Client: What is the starting design, and how does it sit on its target?

Consultant: The target is a DUF2911 domain-containing protein from Gemmatimonadota, possibly just one domain of it. All structures and binding effects here are predicted by computation, with no laboratory measurements behind them.

Client: These are the sequences.

Target: MAVKTAFLIGCLAIGATGWASAQAVRKSQHGSVAQRIADTDVTIVYNRPVARGRELFGPTVPYGKEWDPGADDATTIAFSTDVSFGSVHLPAGKYSVWVVPMERGPWTFVLSTAAEVFHTPYPRGKDALRIPVTPQRGPHMETLAFYFPVVDGDSAVLSLHWGTTVLSIPIKAGSAPR

Starting binder: MINLTEEELEIIYKILELIAEIVEKNKDLSPEDREKLKEAFDILMSIAYQATKGKVPERFYILNQEKFGYY

Consultant: This 71-residue minibinder rests against the target's loops. On its second helix, Met45, Ser46 and Tyr49 gather around target Phe118. On its third, Glu58, Tyr61, Ile62 and Gln65 surround target Arg26. Two tyrosines in its tail extend the interface.

Client: What happens with Asp42Gln, Ser46Val and Tyr71Met? Binder Asp42 touches target Thr120, and Ser46 touches Phe118. Tyr71 lies against target Pro49, Thr60 and Ala71, with hydrogen bonds to Ser28 and Thr60.

Consultant: The modelled interaction gets weaker, so the starting design remains the current lead. Gln42 only grazes the target, while Val46 still meets Phe118. Met71 keeps the backbone bond to Ser28 and contacts Pro49, Val61 and Trp67, but loses the bond to Thr60. Either loosened contact could contribute.

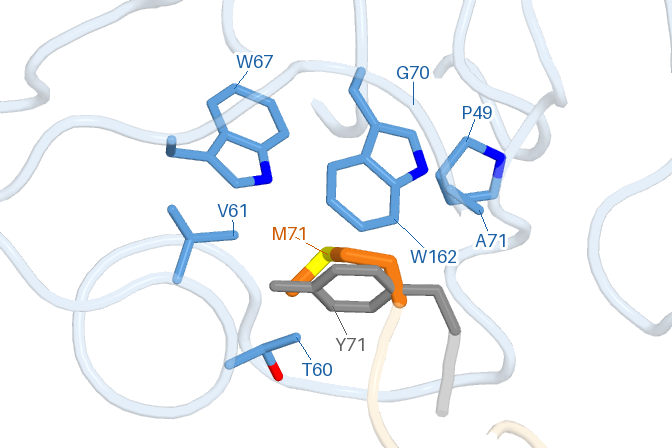
Tyr71Met near target Pro49, Thr60, Val61 and Trp67, with the old side chain gray, the new one orange and target residues blue. Each close-up shows one of several predicted models, with close polar atoms joined by dashes; some don't hold up in repeat predictions, and the text doesn't count them.

Client: How about Ala20Val? That alanine, in the binder's first helix, has no lasting contact with the target.

Consultant: The modelled interaction is essentially unchanged, and the lead stays. Valine makes no lasting contact either, which probably explains why its extra bulk matters little.

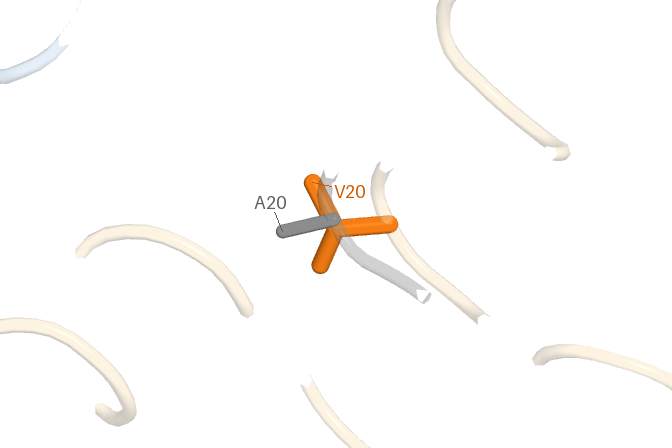
Ala20Val, with no target residue near enough to be drawn.

Client: The next mutant has Gln50Val, Glu58Asp and Tyr61Arg. Gln50 brushes target Val117, Glu58 forms a salt bridge with Arg26, and Tyr61 lies against Arg26, Asp72 and Phe118.

Consultant: It comes out about level in the prediction and is not kept. Val50 stays peripheral, and Asp58 retains the bridge. Arg61 pairs with target Asp73, but gives up the ring's packing and brings positive charge near Arg26. Gains and losses may cancel.

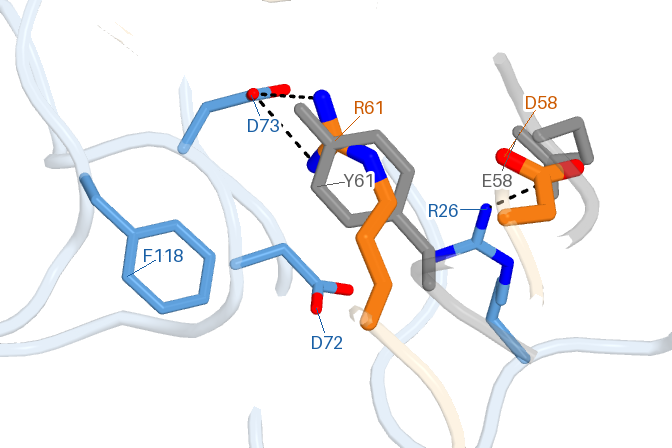
Tyr61Arg and Glu58Asp beside target Arg26, Asp72, Asp73 and Phe118.

Client: And Tyr61Lys alone, replacing that same ring?

Consultant: That weakens the modelled interaction. Lysine forms a salt bridge with target Asp73, but loses Phe118 and sits close to the like-charged Arg26. The new ion pair apparently cannot make up for the aromatic surface.

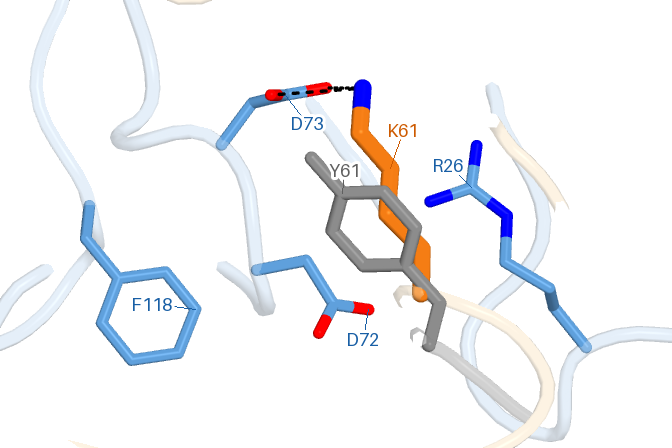
Tyr61Lys among target Arg26, Asp72, Asp73 and Phe118.

Client: What about Asp42Asn, Ser46Ala and Tyr61Arg? The original residues touch target Thr120, Phe118 and the patch around Arg26, respectively.

Consultant: The modelled interaction holds roughly steady, so the lead stands. Asn42 and Ala46 keep their predecessors' partners. Arg61 bridges to both Asp72 and Asp73, perhaps offsetting repulsion from Arg26, though its effect cannot be separated from the other changes.

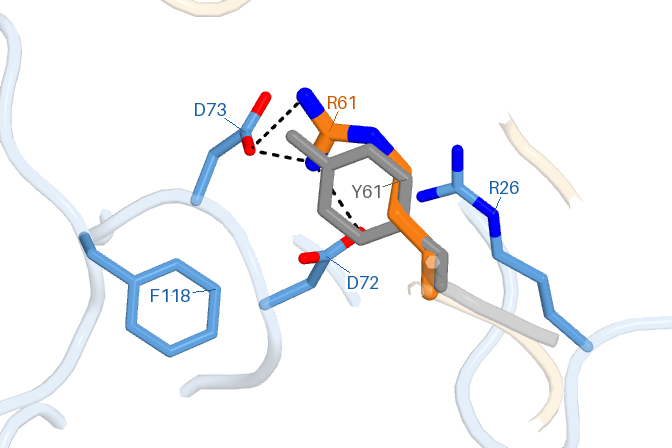
Tyr61Arg with target Arg26, Asp72, Asp73 and Phe118.

Client: Tyr49Phe removes a hydroxyl from the ring that lies against target Asp73, Glu116, Val117 and Phe118. What follows?

Consultant: The modelled interaction gets stronger, and this mutant becomes the current lead. Phenylalanine keeps all four neighbours. Partly burying a hydroxyl costs it contact with water, so a plain ring may suit this spot better. Binder Tyr70 also moves from target His119 to Lys27, Arg52 and Arg54.

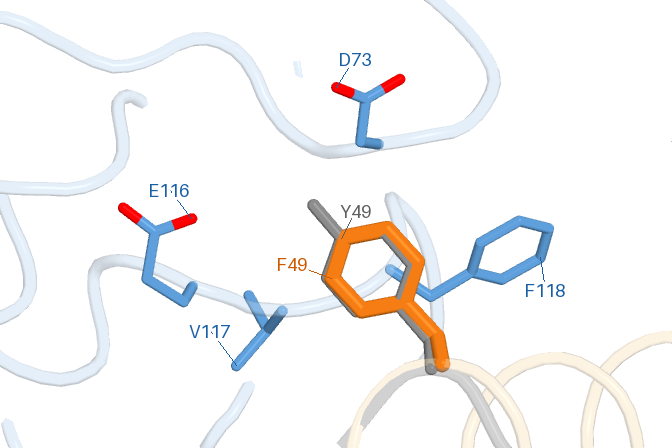
Tyr49Phe against target Asp73, Glu116, Val117 and Phe118.

Client: Suppose that lead takes Phe49Tyr, Tyr61Phe and Ile62Ala. The two rings share target Phe118, and Ile62 contacts Ala24 and Arg26.

Consultant: The result is a weaker modelled interaction, so Phe49 stays. Tyr49 hydrogen-bonds to Asp73 but loses Glu116, Phe61 keeps the tyrosine's packing partners, and Ala62 falls out of steady contact. Undoing the previous gain probably hurts, and shortening Ile62 may add to it.

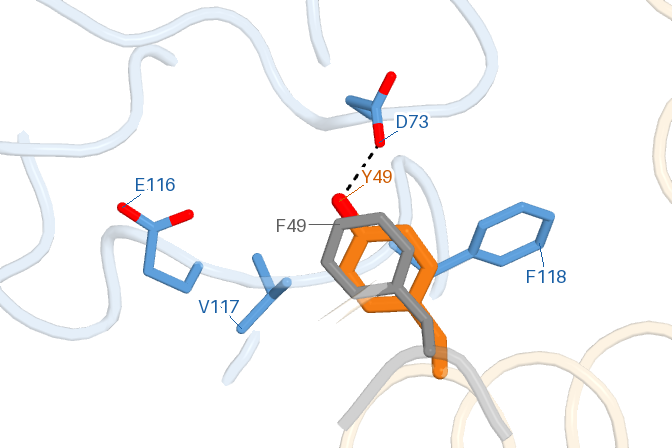
Phe49Tyr beside target Asp73, Glu116, Val117 and Phe118.

Client: Next come Glu58Gln, Tyr61Arg and Ile62Asp. All three existing residues touch target Arg26, Glu58 through its salt bridge.

Consultant: Here the modelled interaction gets much weaker. The binder cannot be placed reliably, so there are no new contacts to describe. Removing the bridging charge, the ring and a hydrophobic neighbour together plausibly dismantles the site around Arg26, but no single change can be blamed.

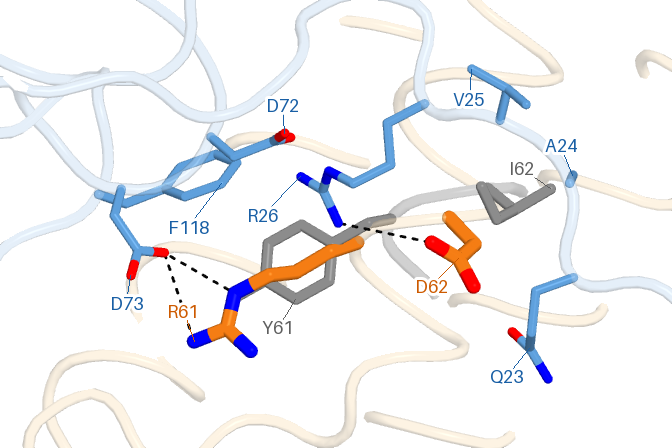
Tyr61Arg and Ile62Asp near target Ala24, Arg26, Asp72, Asp73 and Phe118.

Client: What does Glu58Asp do by itself, shortening the partner of target Arg26?

Consultant: It makes the modelled interaction weaker, and Glu58 stays. The salt bridge survives, while binder Tyr70 loses its packing against target Lys27, Arg52 and Arg54. The shorter reach might shift the binder, although the local contacts give no clear explanation. In the earlier level mutant, the accompanying changes may have masked a cost.

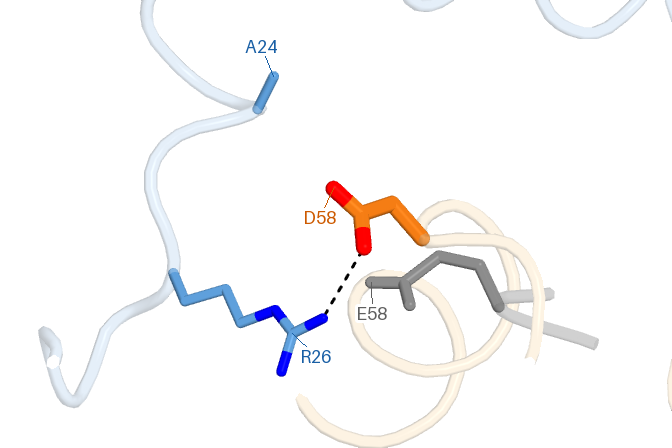
Glu58Asp beside target Ala24 and Arg26.

Client: And Tyr70Gly? In the lead, that tail tyrosine rests on target Lys27, Arg52 and Arg54, with a backbone hydrogen bond to Arg54.

Consultant: There is little difference in the modelled interaction, and the lead is retained. Gly70 hardly reaches Arg54, but binder Gly69 gains a backbone bond to target Lys27. The tail seems able to compensate, which cautions against explaining the earlier outcomes by Tyr70's contacts.

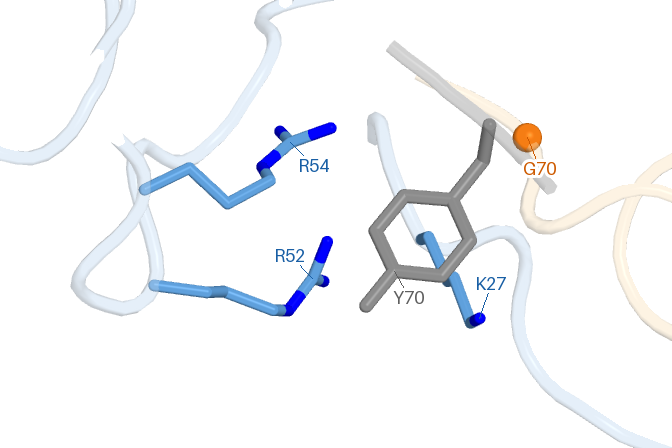
Tyr70Gly near target Lys27, Arg52 and Arg54.

Client: What about Gln65Glu? The glutamine lies along target Arg26 and Lys27 and hydrogen-bonds to the backbone of Val25 and Lys27.

Consultant: This strengthens the modelled interaction, and Glu65 joins Phe49 in the current lead. It keeps the packing and the bond to Lys27, though not the one to Val25, and binder Glu58 now also packs against Arg26. A negative charge probably suits these two basic neighbours enough to outweigh the nearby target Asp72.

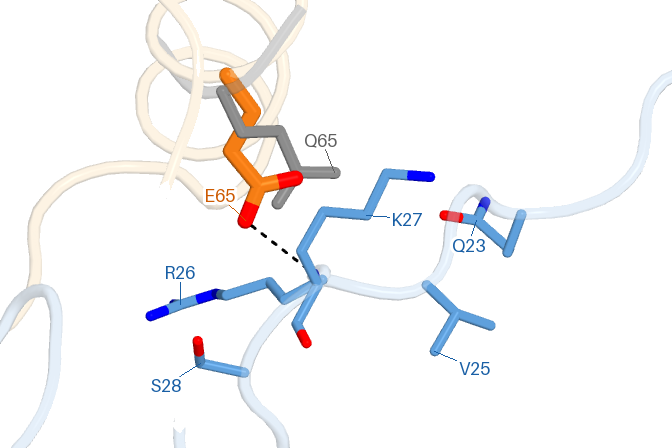
Gln65Glu alongside target Val25, Arg26, Lys27 and Ser28.

Client: Now take Asp42Asn, Phe49His and Glu65Trp. Asp42 touches target Thr120, Phe49 covers the patch around Val117 and Phe118, and Glu65 holds Arg26 and Lys27.

Consultant: The modelled interaction weakens, and none of these is carried forward from this mutant. Asn42 touches Thr120 and Phe118. His49 hydrogen-bonds to Asp73 but loses Glu116, and Trp65 keeps only packing against Lys27. The more polar ring at 49 and the lost charge and backbone bond at 65 are both plausible causes.

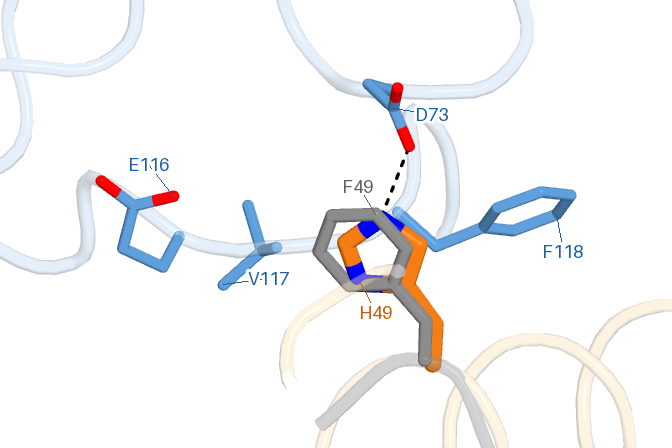
Phe49His against target Asp73, Glu116, Val117 and Phe118.

Client: How do Glu17Asp, Lys27Pro and Asp42Asn fare? The binder's Glu17, in the first helix, and its own Lys27, in a loop, have no steady target contact. Asp42 touches Thr120.

Consultant: Together they give a stronger modelled interaction, and all three enter the current lead. Asp17 and Pro27 make no steady contact, and Asn42 still touches Thr120, so the contacts do not explain the gain. Proline might stiffen the loop, or a neutral amide might suit the interface edge, but neither is tested alone.

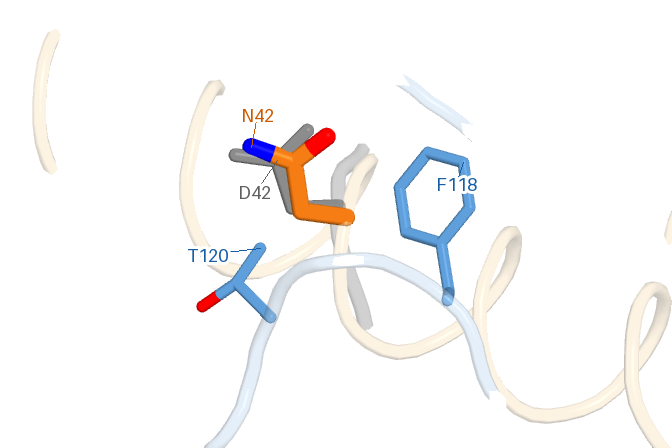
Asp42Asn near target Phe118 and Thr120.

Client: What about Tyr61Trp? In this lead the tyrosine packs against target Arg26, Asp72 and Phe118 and also hydrogen-bonds to Asp73.

Consultant: The modelled interaction becomes far weaker, so Tyr61 stays. Tryptophan touches the same three packing partners but lacks the bond to Asp73. That loss, along with a bulkier ring that may fit poorly, is the likely cost.

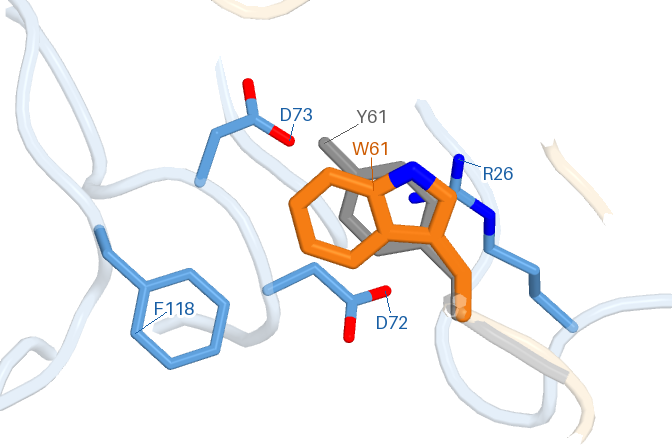
Tyr61Trp among target Arg26, Asp72, Asp73 and Phe118.

Client: And Asn42Gln, lengthening the side chain that touches target Thr120?

Consultant: A weaker modelled interaction results, and Asn42 is kept. Glutamine still reaches Thr120, so the contacts offer no clear reason. Its extra length and flexibility may be a disadvantage here.

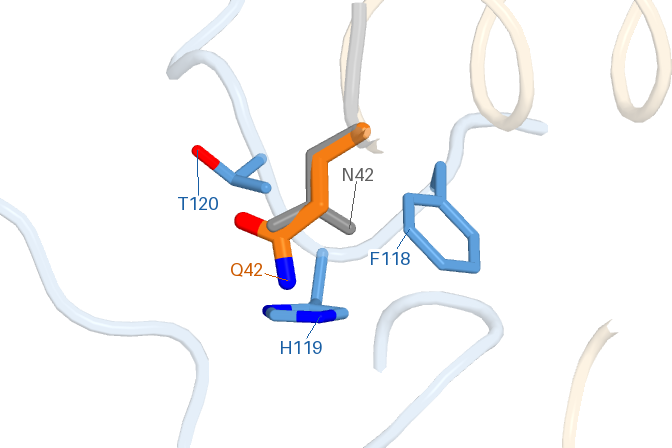
Asn42Gln beside target Phe118, His119 and Thr120.

Client: Which design is best overall?

Consultant: The one carrying Glu17Asp, Lys27Pro, Asp42Asn, Tyr49Phe and Gln65Glu. Its modelled interaction is much stronger than the starting design's, and its interface is predicted with confidence.

Final binder: MINLTEEELEIIYKILDLIAEIVEKNPDLSPEDREKLKEAFNILMSIAFQATKGKVPERFYILNEEKFGYY

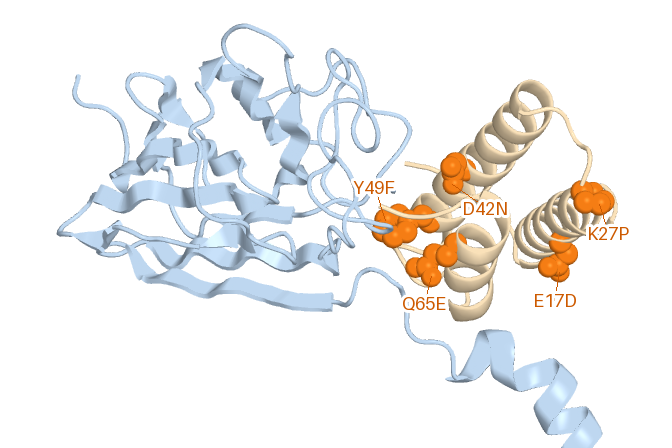
The final complex, with the target pale blue, the binder pale orange and side chains that differ from the start as orange spheres.

Client: So what does this target want from a binder?

Consultant: The predictions favor a close fit around target Phe118 and Arg26. At Phe118, that means phenylalanine at binder position 49, flanked by Met45 and Ser46, with asparagine preferred to glutamine at 42. Around Arg26, they favor glutamates at 58 and 65 and tyrosine at 61, which spans both patches and bonds to Asp73. The best design also retains hydrophobic Ile62 and the tail anchor Tyr71, though neither is changed alone, while positions 20 and 70 appear more tolerant.

They disfavor a hydroxyl on the ring at 49, a shorter acid at 58, lysine or especially tryptophan at 61, and stripping several of Arg26's partners at once. An added salt bridge or hydrogen bond does not guarantee a predicted gain when it comes at the expense of packing.